Biochemist: A tryptophan sits in a strand near the C terminus of our target, a regulator of ribonuclease activity B domain-containing protein. The binder is an antibody Fv, and numbering is sequential along each chain.

Target: MTFPNDETGQILAEMQDAGIDLSIIHPVVFFQLFEKKEQAQAMADYLAEHAPEMELVIHPDETPNVWDLDCTVKMLPCYDAIVAQEAQLEQLAAKYNGYNDGWGMEA

Starting Fv: VH: QVQLVQSGAEVKKPGASVKVSCKGSGYTFTDYAIHWVRQAPGQRLEWIGEIYPGDGNTKYNQKFKGRVTLTVDISASTAYMELSSLRSEDTAVYYCARLTARFGLDIWGQGTLVTVSS VL: DVVMTQSPLSLPVTPGEPASISCRSSQSLGFTKPLHRFNWYLQKPGQSPQLLIYGISNRFSGVPDRFSGSGSGTDFTLKISRVEAEDVGVYYCMQYIEGIVTFGQGTKVEIK

Here is the predicted structure of the unmutated complex.
């Protein structure tokens, strides 16, 4: 399977080359950064109400005084689905003064 | 405007210590970590360590183990780097830089030349 | 210890032509959390380093759109689509992982 030649496409290609089966459902994690824990909590509260299927974890980042919100979605990790989900979460994070910090998937 | 302003150039003899200051202004000093980086003449940037003024926690490059101490004075919005047992190879420009979540090391001080010579 | 290797170390350029600088890390950044974990800096002669690209591919405020960054895993690239005289200096890649900052050796860009 070929992927677009951008950051997301390159990551998917590298995962496939590493032997990850992209044709099945995976827990895909989307990362948001906040400079205040309360901002991360506010976004998490919104998602808990409007997207109860997401698993949400708030934890401190390795950077001092920075907070992560990890949003895990069980999904088929195809390019279009990941891009769409990341864009939705980025827009929402911006409303709570957060920043999109990419996505990941365990092998 | 966000600024980091460093103390002036220093000339030291081998075996002495130097303490460089870095005063932050235009932002809440306790919100962001300060990193220290040096550059010997004609050489690359070399990381020294990190201090977070909010809790005083530090991390150090193992190369400088036991010779470097990072501190802060919150009331003066100033970070300090002290390097002891100076050697001629410690001659360098020393920089401080602010670490943010979004941009990383986004604002750098002007640098402080420390010269170690007999 | 993480080692970051830049190529080339010296890059003489003609104004108006493209330039490309590679950075390879001995430790993968993974494929997640690009913000503040991989940056490019320019140090103009006699100046402090200045941030150009943050989070692999994002231009910092005031950085012209002729600068672009890309990459993932261990391999990263800075491109200048049309070099200008003001672009002279030393370019550094930087990685921040587990609280540790590592810089590449630098690539000196100069007008030939």
């Amino acid at each position: 399977m070929t992927f677009p030649n951008d950051e997301t496409g390159q990551i998917l290609a590298e995962m496939q080359d590493a032997g990850i089966d992209l044709s099945i459902i995976h827990p895909v994690v989307f990362f948001q950064l906040f400079e205040k824990k309360e901002q991360a909590q506010a976004m998490a509260d919104y998602l808990a109400e409007h997207a109860p299927e997401m698993e949400l974890v708030i934890h401190p980042d390795e950077t001092p005084n920075v907070w992560d919100l990890d949003c895990t979605v069980k999904m088929l990790p195809c390019y279009d689905a990941i891009v769409a989900q990341e864009a939705q979460l980025e827009q929402l994070a911006a409303k709570y003064n957060g920043y999109n910090d990419g996505w990941g998937m365990e092998a | 405007q966000v600024q980091l302003v460093q103390s002036g150039a220093e000339v030291k003899k081998p075996g002495a210590s130097v303490k460089v200051s870095c005063k932050g202004s235009g932002y809440t000093f306790t919100d962001y970590a300060i990193h220290w980086v040096r550059q010997a003449p004609g050489q690359r940037l070399e990381w020294i360590g990190e201090i977070y003024p909010g809790d005083g926690n530090t991390k150090y490059n193992q190369k400088f183990k036991g010779r470097v101490t990072l501190t802060v004075d919150i009331s003066a919005s100033t970070a300090y780097m002290e390097l002891s047992s100076l050697r001629s190879e410690d001659t360098a420009v020393y920089y401080c830089a602010r670490l943010t979540a979004r941009f990383g090391l986004d604002i750098w001080g002007q640098g402080t030349l420390v010269t170690v010579s007999s | 210890d993480v080692v970051m290797t830049q190529s080339p170390l010296s890059l003489p350029v003609t104004p108006g032509e493209p330039a490309s600088i590679s950075c390879r890390s001995s430790q993968s950044l993974g494929f997640t959390k690009p913000l503040h974990r991989f940056n490019w800096y320019l140090q103009k002669p006699g100046q402090s380093p200045q941030l150009l690209i943050y989070g692999i591919s994002n231009r910092f405020s005031g950085v012209p759109d002729r600068f672009s960054g890309s990459g993932s895993g261990t391999d990263f690239t800075l491109k200048i689509s049309r070099v200008e005289a003001e672009d002279v200096g030393v370019y550094y890649c930087m990685q921040y992982i587990e609280g540790i900052v590592t810089f590449g050796q630098g690539t000196k860009v100069e007008i030939k």

Structural biologist: Every structure and outcome here is a computed prediction, untested by experiment. Initially, the heavy chain rests mainly on target T63 to V66, while light CDR-L1 reaches helix residues E14 and M15 and strand residues F31, L33 and D101 of the target.

Biochemist: What does light P34R do in CDR-L1?

Structural biologist: It is predicted to boost binding. Proline only grazes target D101, whereas arginine lies against target F31 and forms salt bridges with target D61, D68 and D101. A long, positive side chain likely suits this acidic cluster. Light K33 also gains a backbone hydrogen bond with target W103. This design becomes the parent sequence.

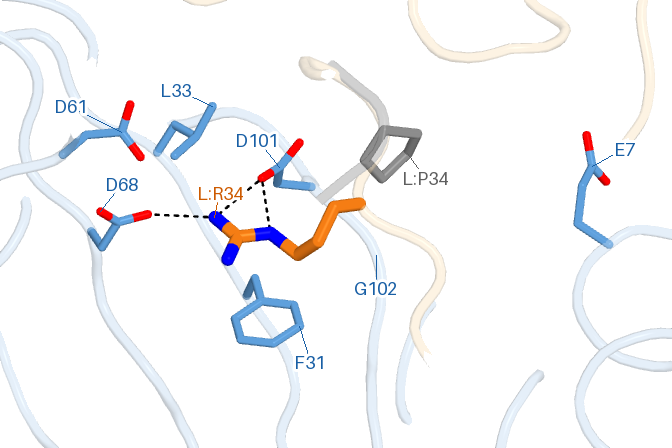
Light P34R near target F31, D61, D68 and D101, with the old side chain gray, the new one orange and target residues blue. Only one of the repeated predictions is pictured each time, with dashes for its possible hydrogen bonds; the discussion ignores those that don't recur across predictions.

Biochemist: How about light K33F, H36R and R37L together?

Structural biologist: That design comes out behind in the prediction, so the parent sequence stays. Phenylalanine keeps the backbone bond to target W103 but loses lysine's salt bridge to target E86. Arginine gives up histidine's hydrogen bonds to target D61 and D101, and leucine loses an already faint contact. The missing polar interactions may matter, but no single swap can be blamed.

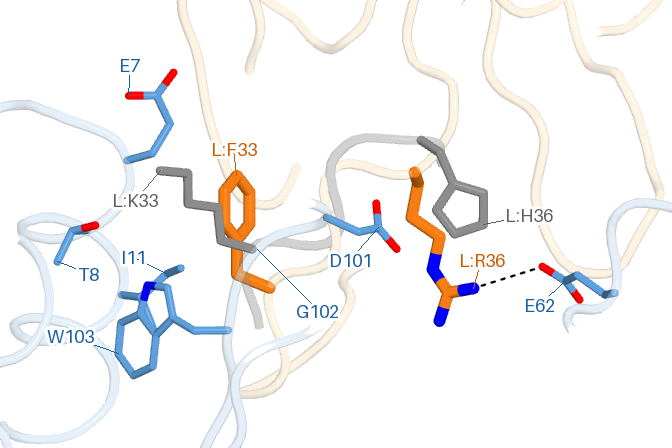
Light K33F and H36R near target E7, I11, D101 and W103.

Biochemist: And light F31Y, L35K and Y96H?

Structural biologist: They are predicted to bind far worse and are dropped. Tyrosine keeps phenylalanine's contacts. Lysine trades leucine's packing against target N100 for target G102 and a salt bridge to target E86. In CDR-L3, histidine loses tyrosine's hydrogen bond to the target E62 backbone and hardly reaches target T63. A new salt bridge evidently guarantees nothing.

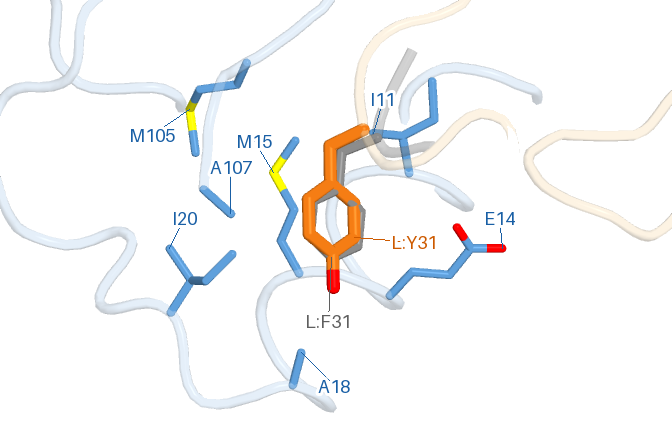
Light F31Y among target E14, M15, I20 and A107.

Biochemist: What about reversing a charge with light E98K?

Structural biologist: Predicted binding is about the same, and glutamate stays. Either residue bonds to target E62 through its backbone, which may explain why the charge matters little.

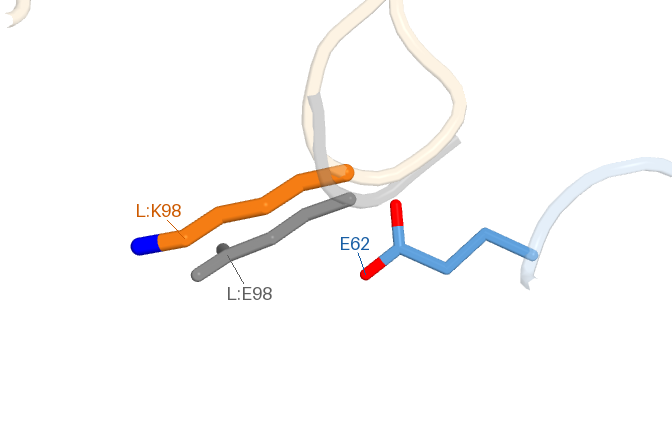
Light E98K beside target E62.

Biochemist: How do light R34M, H36Y and I97K fare?

Structural biologist: They are expected to hurt and are not kept. Methionine still touches target F31 but cannot form arginine's salt bridges. Tyrosine retains histidine's packing against target L33 and D101 without its hydrogen bonds, and light position 97 remains marginal. Packing alone seems a poor substitute for polar partners among these aspartates.

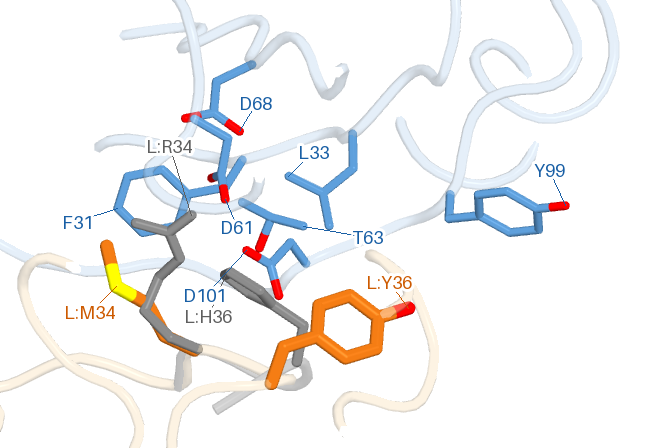
Light H36Y and R34M near target F31, L33, D61, D68 and D101.

Biochemist: What happens with heavy Y32K and Y52T plus light F31W?

Structural biologist: The design falls far behind in the prediction and is set aside. Lysine replaces tyrosine's packing and hydrogen bond at target E35 with a salt bridge. The smaller threonine touches target P64 but loses N65, while tryptophan shifts from target E14 to A18. Lost aromatic packing or extra bulk against the helix could each contribute.

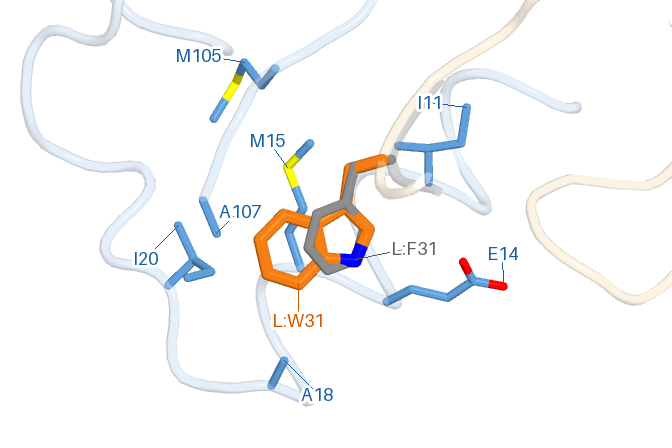
Light F31W among target E14, M15, A18, I20 and A107.

Biochemist: And heavy Y52F alone?

Structural biologist: It comes out about level in the prediction, so tyrosine stays. Both rings lie against target P64 and N65, suggesting that the hydroxyl adds little at this CDR-H2 position.

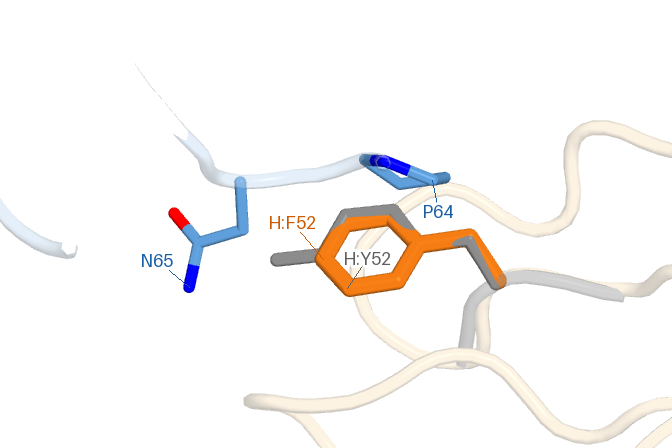
Heavy Y52F beside target P64 and N65.

Biochemist: What does light K33P do?

Structural biologist: It is expected to make little difference and is not adopted. Proline, which lacks a backbone NH, loses all of lysine's steady contacts, including the bond to target W103. Light F31 also loses its backbone bond to target M105. However, light T32 picks up target I11 and a hydrogen bond to the target W103 backbone, perhaps compensating.

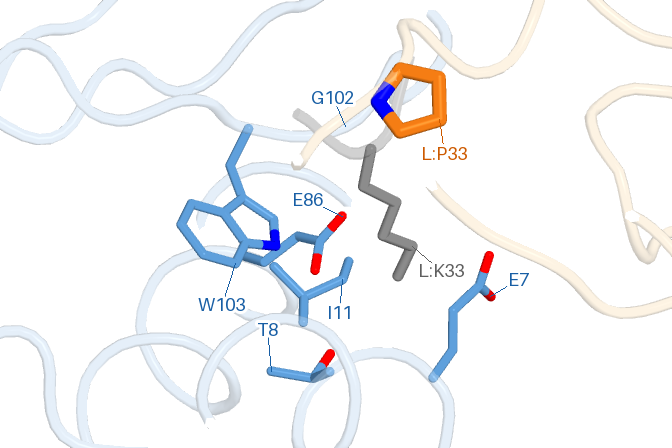
Light K33P near target E7, I11, E86 and W103.

Biochemist: How about heavy D31E and L99F with light T32V?

Structural biologist: Together they are predicted to destabilize the complex, so the parent sequence stands. Heavy position 31 keeps its backbone bond to target N65, and heavy position 99 still meets target T63. Valine touches target F31 where threonine touches target G104. These contacts do not explain the decline.

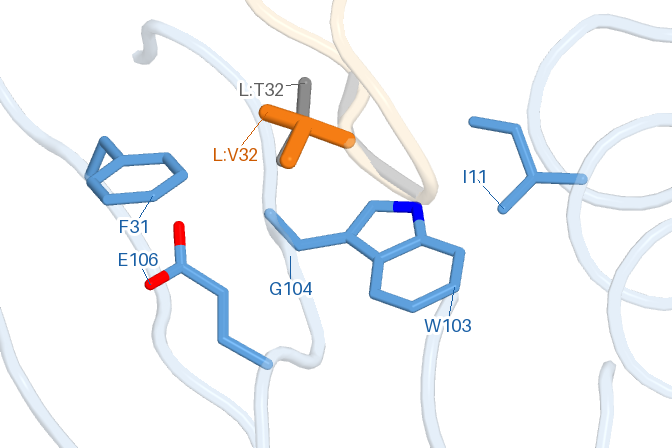
Light T32V near target F31, W103 and G104.

Biochemist: And light K33Q?

Structural biologist: That swap is expected to help and joins the parent sequence. Glutamine keeps the backbone bond to target W103 and settles against target I11, giving up lysine's other packing and its salt bridge to target E86. Light L35 also gains contact with target G102. A neutral side chain may sit more comfortably beside the hydrophobic isoleucine.

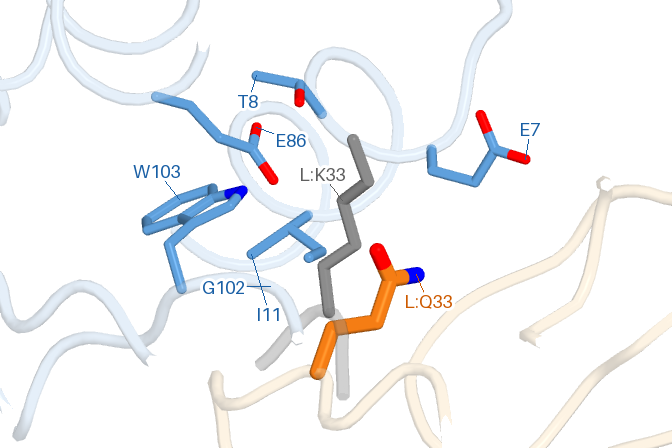
Light K33Q near target E7, I11, E86 and W103.

Biochemist: What if that side chain goes, with light Q33G?

Structural biologist: The design is predicted to bind worse, so glutamine stays. The backbone bond to target W103 survives, but the contact with target I11 disappears. That loss, or glycine's extra flexibility, could be responsible.

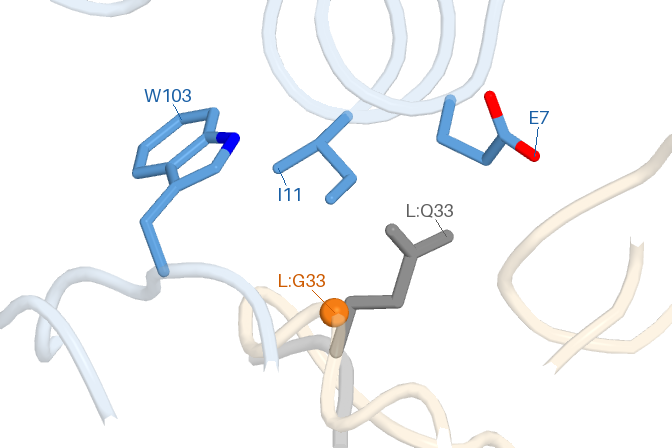
Light Q33G near target E7, I11 and W103.

Biochemist: What about light T32V by itself?

Structural biologist: Predicted binding hardly moves, and threonine remains. These similarly shaped residues both touch target F31 and G104. This hints that the heavy swaps account for the earlier combination's decline, although the parent sequence now differs.

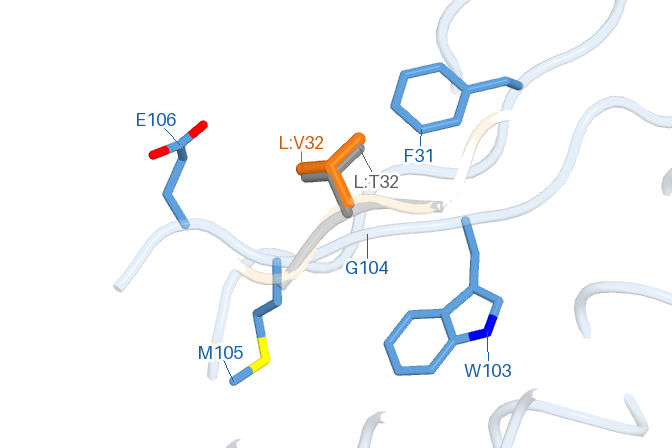
Light T32V near target F31, G104 and E106.

Biochemist: How does heavy Y52F do with light R34S and S57M?

Structural biologist: The combination is predicted to diminish binding sharply and is discarded. Phenylalanine keeps tyrosine's contacts, and methionine meets target E7 more fully than serine does. Light S34 hydrogen-bonds to target D101 but loses arginine's salt bridges and its packing against target F31. Since heavy Y52F alone is neutral on the earlier parent sequence, losing arginine is the likeliest cause, though it is not isolated here.

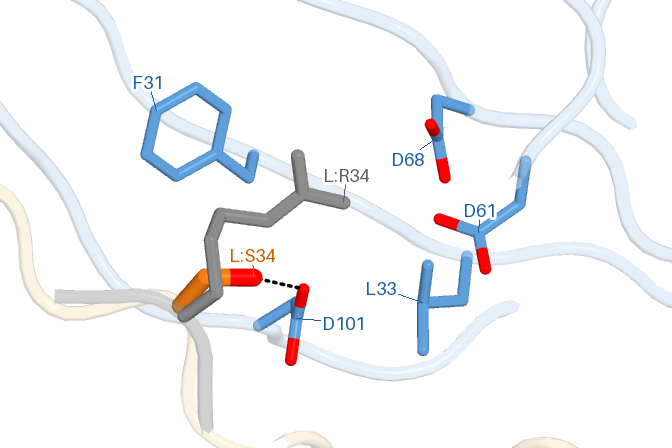
Light R34S near target F31, D61, D68 and D101.

Biochemist: And the reversion, light R34P?

Structural biologist: It is expected to hurt, so arginine stays. Proline touches target F31 but offers the aspartates no charge, and light Q33 loses target I11. This single swap supports a role for arginine in pairing charges and perhaps in positioning the loop.

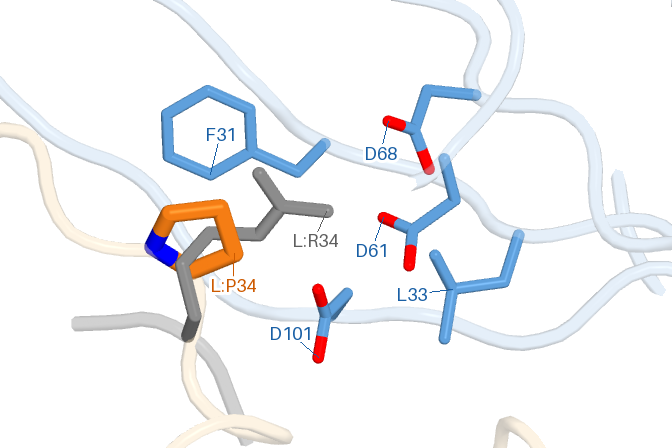
Light R34P near target F31, D61, D68 and D101.

Biochemist: What about heavy R102P with light T32K and N58K?

Structural biologist: This design comes out ahead in the prediction and becomes the parent sequence. In CDR-H3, proline rests against target Y99 as arginine does. Light K32 keeps threonine's contacts, extends to target V29 and M105, and forms a salt bridge with target E106. In CDR-L2, light K58 pairs with target E90, where asparagine has no lasting contact. Light R34 now bridges target D68 and D70, releasing D61 and D101. Both lysines plausibly complement the acidic surface, but the credit belongs to the set.

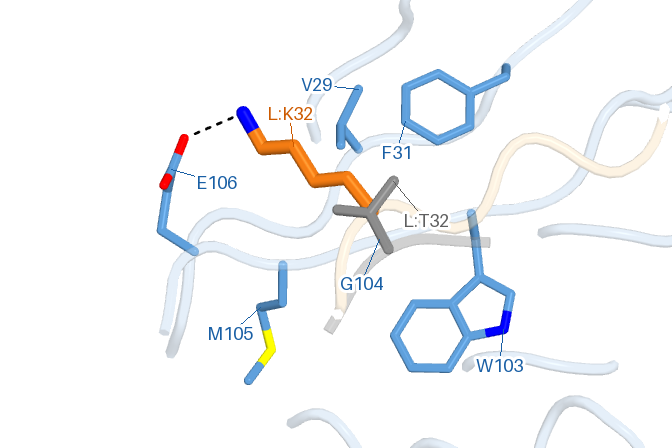
Light T32K near target V29, F31, G104, M105 and E106.

Biochemist: Which design is best overall?

Structural biologist: That one, which is predicted to bind far better than the start, with a confidently modelled interface. It carries heavy R102P and light T32K, K33Q, P34R and N58K.

Final Fv: VH: QVQLVQSGAEVKKPGASVKVSCKGSGYTFTDYAIHWVRQAPGQRLEWIGEIYPGDGNTKYNQKFKGRVTLTVDISASTAYMELSSLRSEDTAVYYCARLTAPFGLDIWGQGTLVTVSS VL: DVVMTQSPLSLPVTPGEPASISCRSSQSLGFKQRLHRFNWYLQKPGQSPQLLIYGISKRFSGVPDRFSGSGSGTDFTLKISRVEAEDVGVYYCMQYIEGIVTFGQGTKVEIK

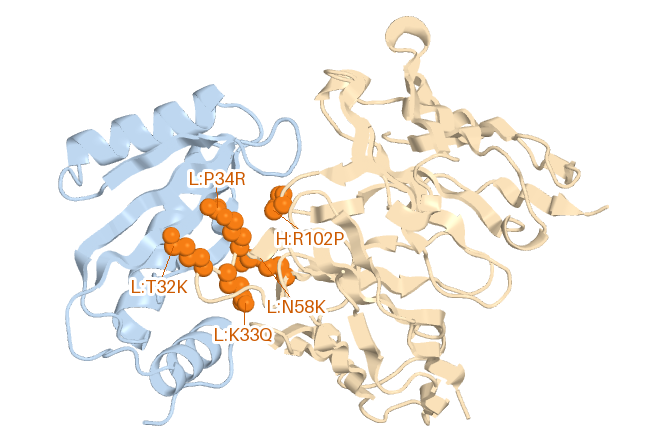
The whole final complex, with the target pale blue, the binder pale orange and side chains that differ from the start as orange spheres.

Biochemist: So what does this target want from a binder?

Structural biologist: The predictions favor a light CDR-L1 whose backbone pairs with target D101, W103 and M105. The clearest side-chain preferences are arginine at light 34, facing the aspartates, and glutamine at light 33, against target I11. Lysines at light 32 and 58, near target glutamates, are favored as a set with proline at heavy 102.

Around these, the best model retains light F31 against the helix, light L35 and hydrogen-bonding H36 at target D101, heavy Y32 at target E35, and aromatic rings at heavy 52 and light 96 along target T63 to N65. Evidence for keeping those comes from combined swaps, so it is less certain. Above all, the predictions disfavor glycine at light 33 and removing the long, positive side chain at light 34.